# Reading the interface of a minibinder against protein adenylyltransferase

The target is protein adenylyltransferase, possibly a single domain of it: MTERDEVLLVLKREVIGVKDRFGVKRIGLFGSVVRNEANHTSDLDILIEFDPATVSYQKYLDLEKFLQSLFTRPVEIVTTDGVSSYILPAISREVIWI

The starting minibinder: SKSTLRLFYEDYKRNPNNDMSRFIDFLRKQLKFLRRYQRKGDERGEEILDRIEEKIDELEELYEEGEASEEELEEIINEIFDLDDELAEN

Modelled complex:
Amino acid sequence: MTERDEVLLVLKREVIGVKDRFGVKRIGLFGSVVRNEANHTSDLDILIEFDPATVSYQKYLDLEKFLQSLFTRPVEIVTTDGVSSYILPAISREVIWI
Amino acid sequence: SKSTLRLFYEDYKRNPNNDMSRFIDFLRKQLKFLRRYQRKGDERGEEILDRIEEKIDELEELYEEGEASEEELEEIINEIFDLDDELAEN
Repeated sequence: MTERDEVLLVLKREVIGVKDRFGVKRIGLFGSVVRNEANHTSDLDILIEFDPATVSYQKYLDLEKFLQSLFTRPVEIVTTDGVSSYILPAISREVIWI
Repeated sequence: SKSTLRLFYEDYKRNPNNDMSRFIDFLRKQLKFLRRYQRKGDERGEEILDRIEEKIDELEELYEEGEASEEELEEIINEIFDLDDELAEN
């Protein structure tokens, strides 16, 4: 089982809880792990689309802490409507939505 | 509609326990991804990203010095958001 497949399994297990607890519409994996270019120290790059009706800074912080608790490697979060319209097309070409 | 960055900042302001250092870290993480995925050959986008970085550096320096008013810090944060809007329209 590839490292990517292991990460996807964990995220799939948690996705319903993530959506409900943190007001997340979608969660996706992108970056070097998706491209199979990662090593054991590579960051996990996660794309988050928040529900705009309930989004908050506290939910972002709590989500970051929770996702980090699932993995031994650094987790980094990008939001779809924060800085994302400039780079979203590039990320969208490789993202695996959970 | 407001971007997630502006919504986060407004929510950040409502809780006095929130830490500006952590908000600055959040901004730097966003810049990291903007640079990693920036459009190839986009000189205007690169200029805007350089300006965003300069403003984040100014924000951090002023915050760490401890003498800036909340109003002064907010002005820089709003400049960062304006540059991000400009980048999105580029």

Everything said here about binding comes from computed structures and scores, not from measurements.

## Helix 1 and the contacts around target Y86

The first variant combines T4R, D11N and R39P, and the modelled interaction gets weaker. On binder helix 1, T4 rests against target T79 and hydrogen bonds to D81, whereas arginine merely lies against D81. N11 keeps the aspartate's contacts with target S56 and Y57. In the loop after helix 2, P39 still touches target Y86 but lacks the arginine's hydrogen bonds to it. Positions 4 and 39 both give something up, so the cause is unresolved. The starting design remains the incumbent, the best so far and the base for the next variant.

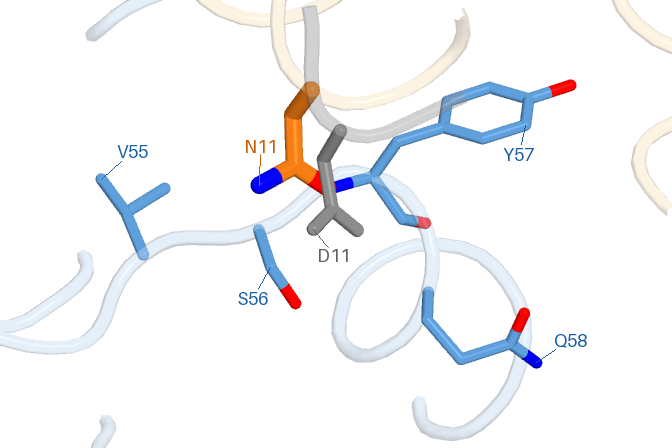
D11N beside target V55, S56, Y57 and Q58, with the old side chain gray, the new one orange and target residues blue. In every panel, a dashed line is a polar contact in that particular model; some don't hold up in repeat predictions, and the text doesn't count them.

With L34W, Y37Q and R39W, the design is far inferior by the score. L34 on binder helix 2 sits against target V83, Y86 and I87; tryptophan leaves that hydrophobic patch for G82. Q37 still reaches target I87 and I91 but loses the tyrosine's contact with F30 and its hydrogen bond to E94. W39 drops the hydrogen bonds to target Y86. Disturbing so much of one surface probably explains the size of the loss.

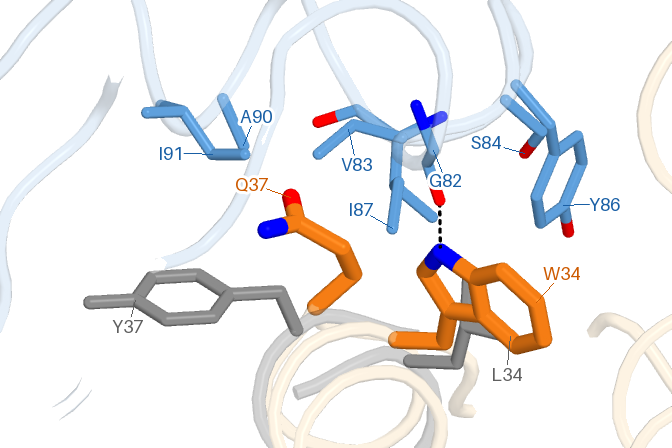
Y37Q and L34W near target G82, V83, Y86, I87 and I91.

L87Y, alone on helix 4, weakens the modelled interaction. Both side chains lie against target Y86, but other contacts shift: binder F33 gains target I87 and I91, while binder L5, F8 and N18 lose target V83, F50 and Y57, respectively. The larger ring may nudge the whole binder into a less favorable position.

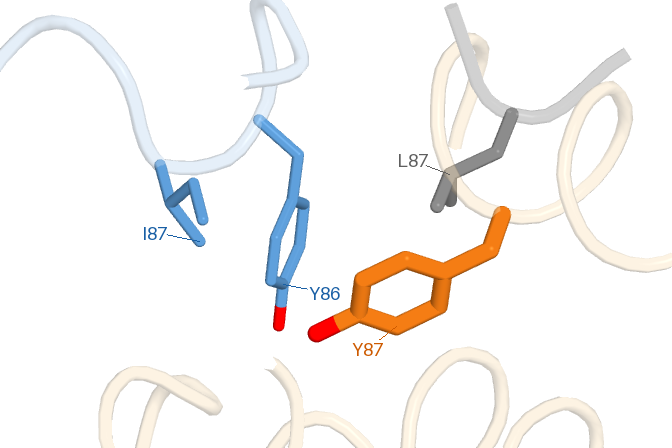
L87Y next to target Y86 and I87.

Pairing F8Y with N18Y makes the modelled interaction much weaker. Binder F8 nestles among target F50, V55, S56, Y57 and Y60. Tyrosine keeps only Y57 from that set and hydrogen bonds to T79 and D81 instead, which suggests that its hydroxyl suits the largely nonpolar pocket poorly. Binder loop position 18 also loses its contact with target Y57, so either mutation could contribute.

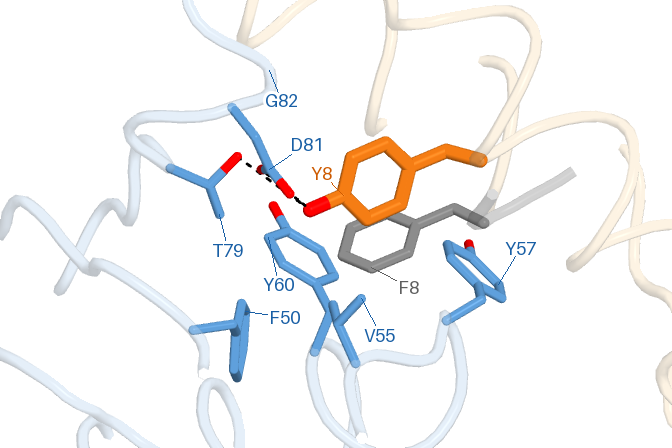
F8Y among target F50, V55, Y57, Y60, T79 and D81.

Y12I with N90S leaves the score about level. Isoleucine takes over the tyrosine's contact with target Y57, so binder position 12 does not seem to need a ring. At the binder's C-terminus, serine only grazes target Y86, as asparagine does. Neither mutation is kept.

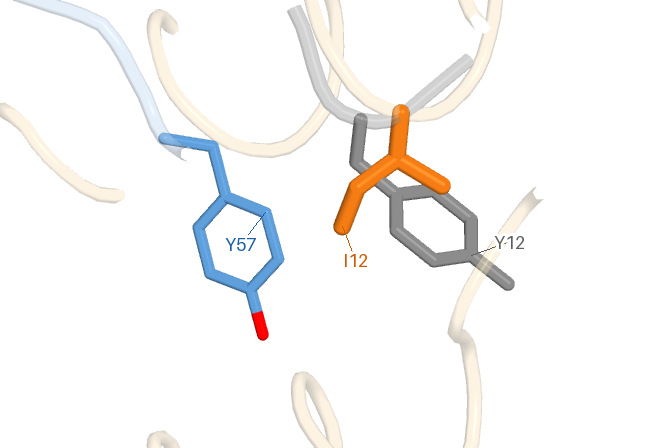
Y12I beside target Y57.

## The target's acidic strands and its Y57 helix

The variant carrying T4Y, F33R and L87V is inferior by the score. Y4 adds contacts with target F50 and V55, but the other mutations remove packing. Binder F33 covers target F30, D45, E76 and V78, whereas arginine retains only V78 and forms no salt bridge with the nearby acids. The shorter V87 has no steady hold on target Y86. These losses plausibly outweigh anything gained on helix 1.

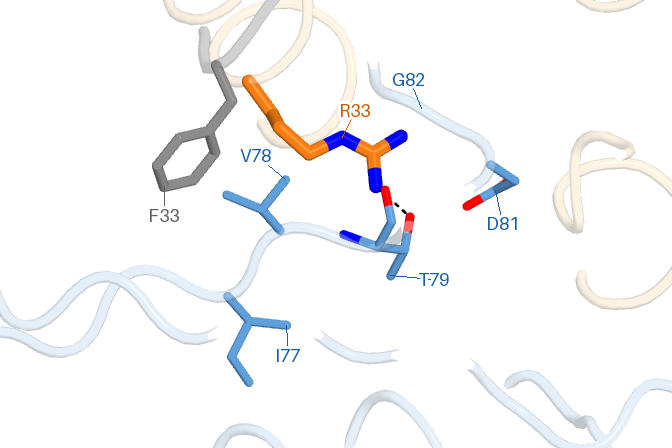
F33R near target I77, V78, T79 and D81, with the old binder laid onto the new pose.

F33H and D84S come next, and the modelled interaction gets stronger. Histidine keeps a flat ring against target F30, E76 and V78 while adding a hydrogen bond to D45, a sensible match for a surface that mixes nonpolar and acidic groups. Binder S84 touches target V83 as the aspartate does, but without placing a charge beside that hydrophobic residue. Binder Y37 also gains a hydrogen bond to target R35 and contact with A90. Either mutation may be responsible, and both enter the new incumbent.

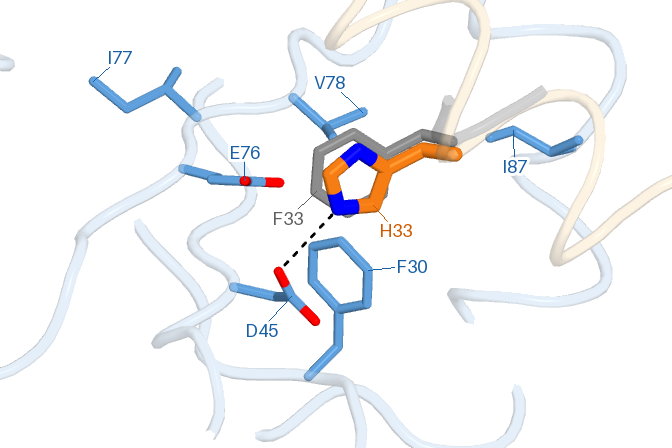
F33H with target F30, D45, E76 and V78.

Adding T4R and N18D gives a design far inferior by the score. R4 trades the threonine's hydrogen bonds to target D81 for a salt bridge, while D18 hardly reaches target Y57. Binder F8 also loses target F50, and binder R22 its salt bridge to E64. A new ion pair is evidently no guarantee of a gain. As with N18Y, a large drop accompanies a loosened contact between position 18 and target Y57, though neither case isolates it.

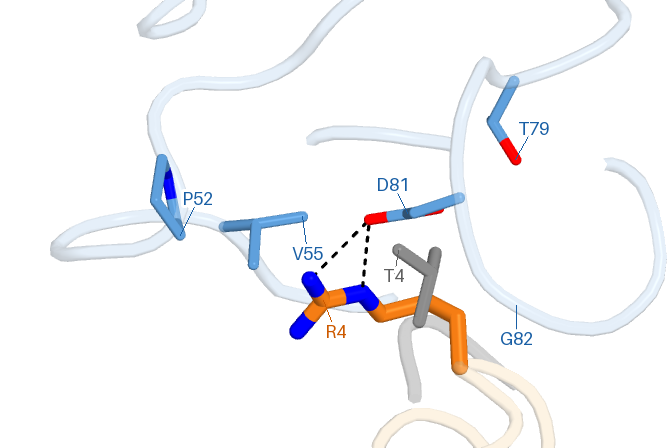
T4R near target V55, T79 and D81.

Y12L plus R22K makes little difference to the modelled interaction, so the incumbent stays. Leucine maintains the contact with target Y57. On binder helix 2, R22 leans on target L61 and pairs with E64, while this lysine only skims Y57 and L61. That salt bridge appears to be dispensable.

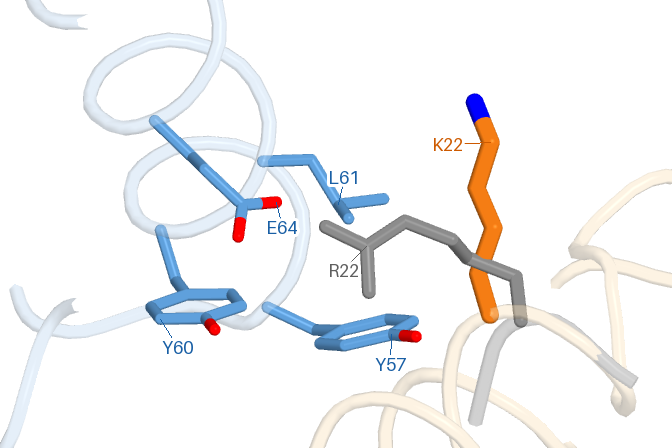
R22K beside target Y57, Y60, L61 and E64.

On its own, N90H scores about the same as the incumbent and is not adopted. Histidine settles against target Y86, which asparagine only brushes. A contact at a chain end, where residues tend to be mobile, may simply be worth little.

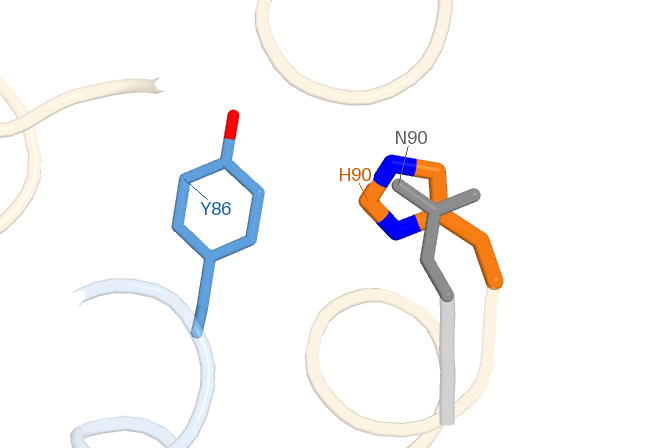
N90H next to target Y86.

When R22K is combined with R39P, the modelled interaction is essentially unchanged, and neither is retained. This time lysine preserves both the contact with target L61 and the salt bridge to E64. Proline stays against target Y86 without the arginine's hydrogen bonds. Its tolerance here shifts suspicion in the first variant toward T4R or D11N.

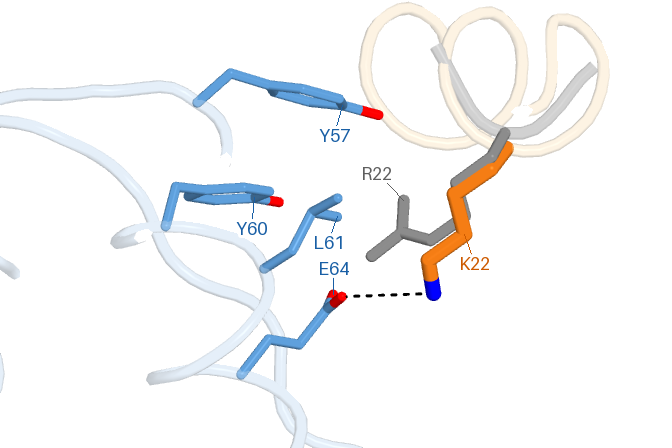
R22K with target Y57, Y60, L61 and E64.

Together, S21G, K29I and N90H are superior by the score. Binder position 29 gives up a salt bridge to target E64 and instead packs isoleucine against E76, presumably using the carbon portion of that side chain. H90 again meets target Y86, and position 21 has no steady target contact before or after. Since N90H alone changes little, K29I is a tempting explanation, but an indirect effect of glycine on helix 2 cannot be excluded. All three mutations pass into the incumbent.

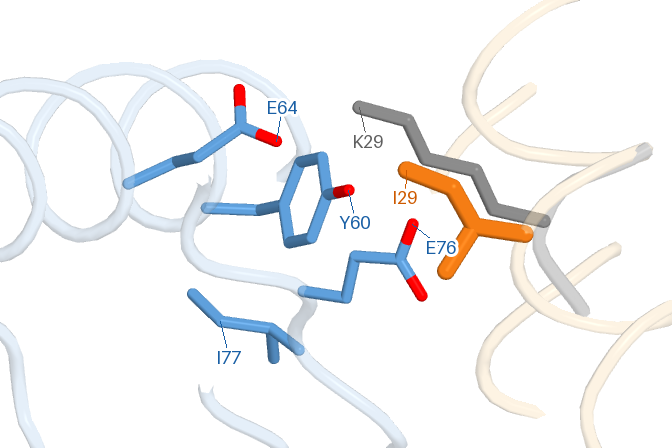
K29I among target Y60, E64, E76 and I77.

## Polar contacts at target D81, E64 and Y86

T4I and R22E leave the modelled interaction about where it is. I4 loses the hydrogen bond to target D81 but spreads across F50, V55, T79 and D81, perhaps an even trade. E22 loses the salt bridge to target E64 and retains only glancing contacts. Unless I4 is masking a cost, even charge reversal is tolerated at binder position 22. The incumbent is unchanged.

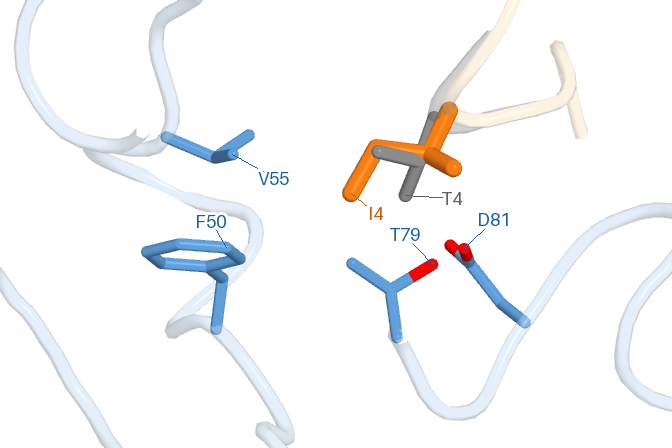
T4I beside target F50, V55, T79 and D81.

A variant with T4K, R22S and A88Q has a weaker modelled interaction. K4 touches target D81 but loses the threonine's hydrogen bond to it and the contact with T79. S22 exchanges target L61 and E64 for hydrogen bonds to Y57, and Q88 on helix 4 hydrogen bonds to the target's S84, where alanine makes only faint contacts nearby. No single cause is established, although every variant with a positive residue at binder position 4 has fallen behind.

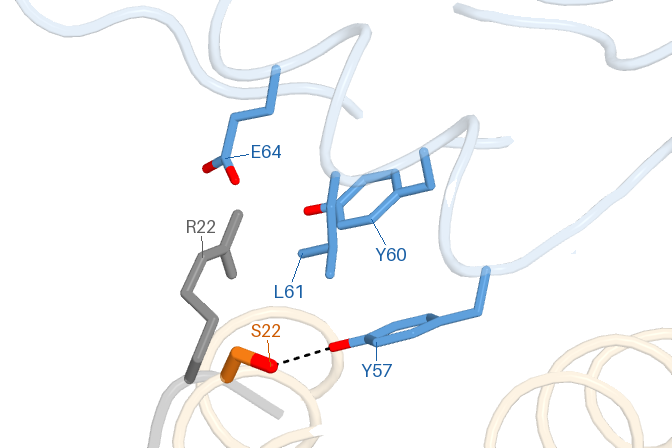
R22S near target Y57, Y60, L61 and E64.

R39P by itself is roughly level by the score and is not carried forward. Proline has no backbone NH or side-chain donor, and the hydrogen bonds to target Y86 disappear while the packing remains. With the mutation isolated, those bonds appear to contribute little overall.

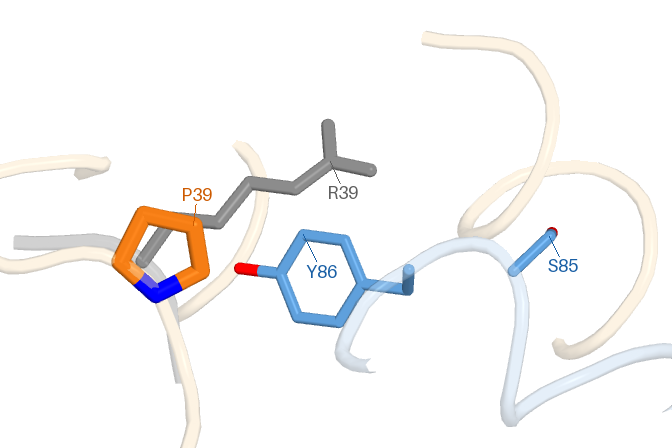
R39P beside target S85 and Y86.

## The surface around target Y57 and Y60

The single mutation F26L strengthens the modelled interaction. On binder helix 2, phenylalanine contacts target Y60, while leucine reaches both Y57 and Y60. Elsewhere, binder L7 meets target V55 and binder R36 adds a salt bridge to D43, although binder L5 loses target V83. The smaller, branched side chain may let both helices seat more closely. Here the credit belongs to one mutation, and L26 joins the incumbent.

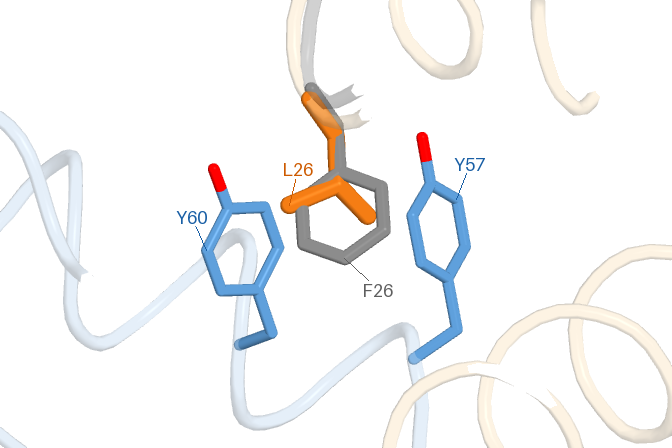
F26L with target Y57 and Y60.

Introducing L5Q, R22M and I29F makes the modelled interaction much weaker. Position 5 is marginal before and after, M22 loses the hold on target L61 and E64, and F29 touches target E76 as isoleucine does. Binder L7 and F8 lose target V55 and T79, respectively, and binder Q30 loses its hydrogen bond to the backbone of target I77. Given the earlier tolerance at position 22, the bulkier F29 or the polar Q5 may be disturbing the fit, but their own contacts do not explain so large a drop.

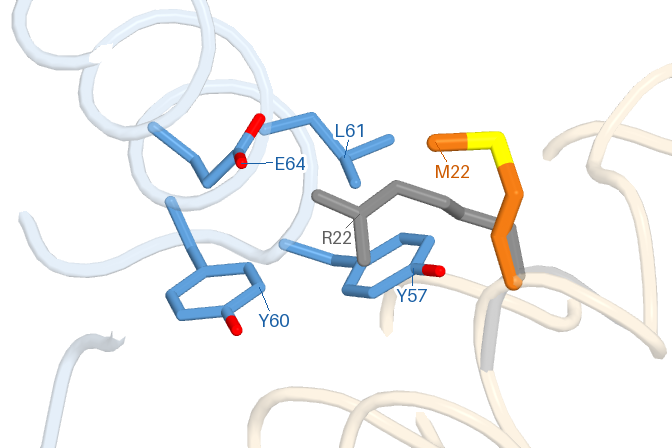
R22M near target Y57, Y60, L61 and E64.

F8M produces no appreciable change in the score, and the incumbent keeps F8. Methionine gives up target S56 and T79 but still contacts F50, V55, Y57 and Y60. This pocket seems to need nonpolar bulk more than an aromatic ring as such.

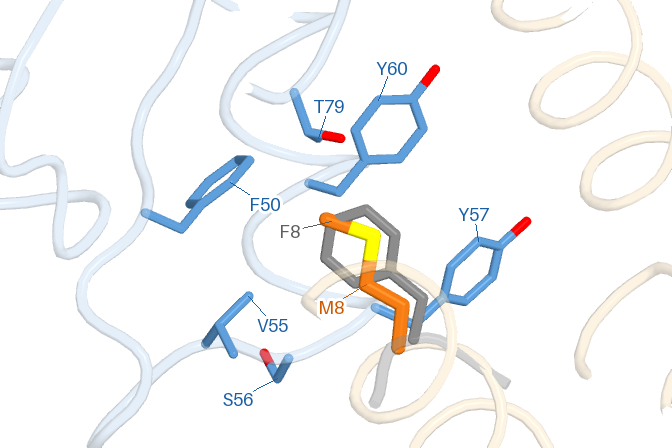
F8M among target F50, V55, S56, Y57, Y60 and T79.

## The interface as a whole

The best design overall carries S21G, F26L, K29I, F33H, D84S and N90H, and is far superior to the start by the score, with a confidently predicted interface.

Its sequence: SKSTLRLFYEDYKRNPNNDMGRFIDLLRIQLKHLRRYQRKGDERGEEILDRIEEKIDELEELYEEGEASEEELEEIINEIFDLSDELAEH

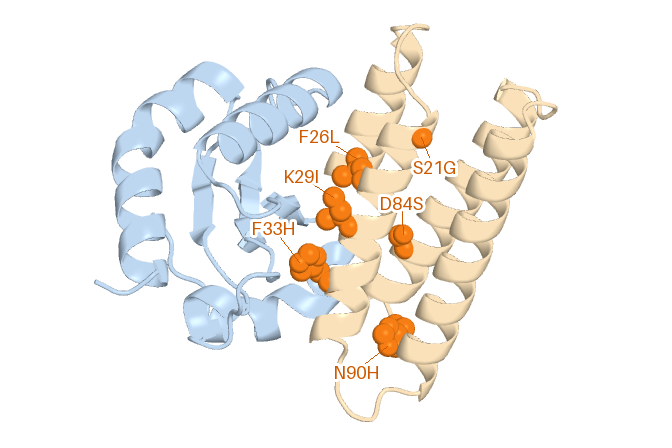
The whole final complex, with the target pale blue, the binder pale orange and side chains that differ from the start as orange spheres.

Around target F50, V55, Y57 and Y60, the predictions favor well-fitted nonpolar side chains: phenylalanine or methionine at binder position 8, and leucine over phenylalanine at 26. Binder position 12 accepts tyrosine, isoleucine or leucine. Keeping N18 against target Y57 and avoiding tyrosine at 8 look prudent, although that evidence comes from combined mutations.

Across the target's acidic strands, the favored design places binder I29 against E76 and H33 where it can both pack and hydrogen bond to D45, with binder K32 and R36 supplying salt bridges. Phenylalanine at 29 and arginine at 33 appear only in inferior combinations.

Along the target helix from V83 to E94, the predictions favor retaining binder L34, Y37 and L87, with a neutral serine at 84. Tyrosine at 87 is unfavorable on its own, and the combination that replaces L34 and Y37 is among the most damaging.

Binder positions 22, 39 and 90 are more forgiving, and position 4 accepts threonine or isoleucine, while arginine and lysine there are best avoided. Overall, the predictions reward shape fit on the target's nonpolar patches more consistently than an extra salt bridge or hydrogen bond.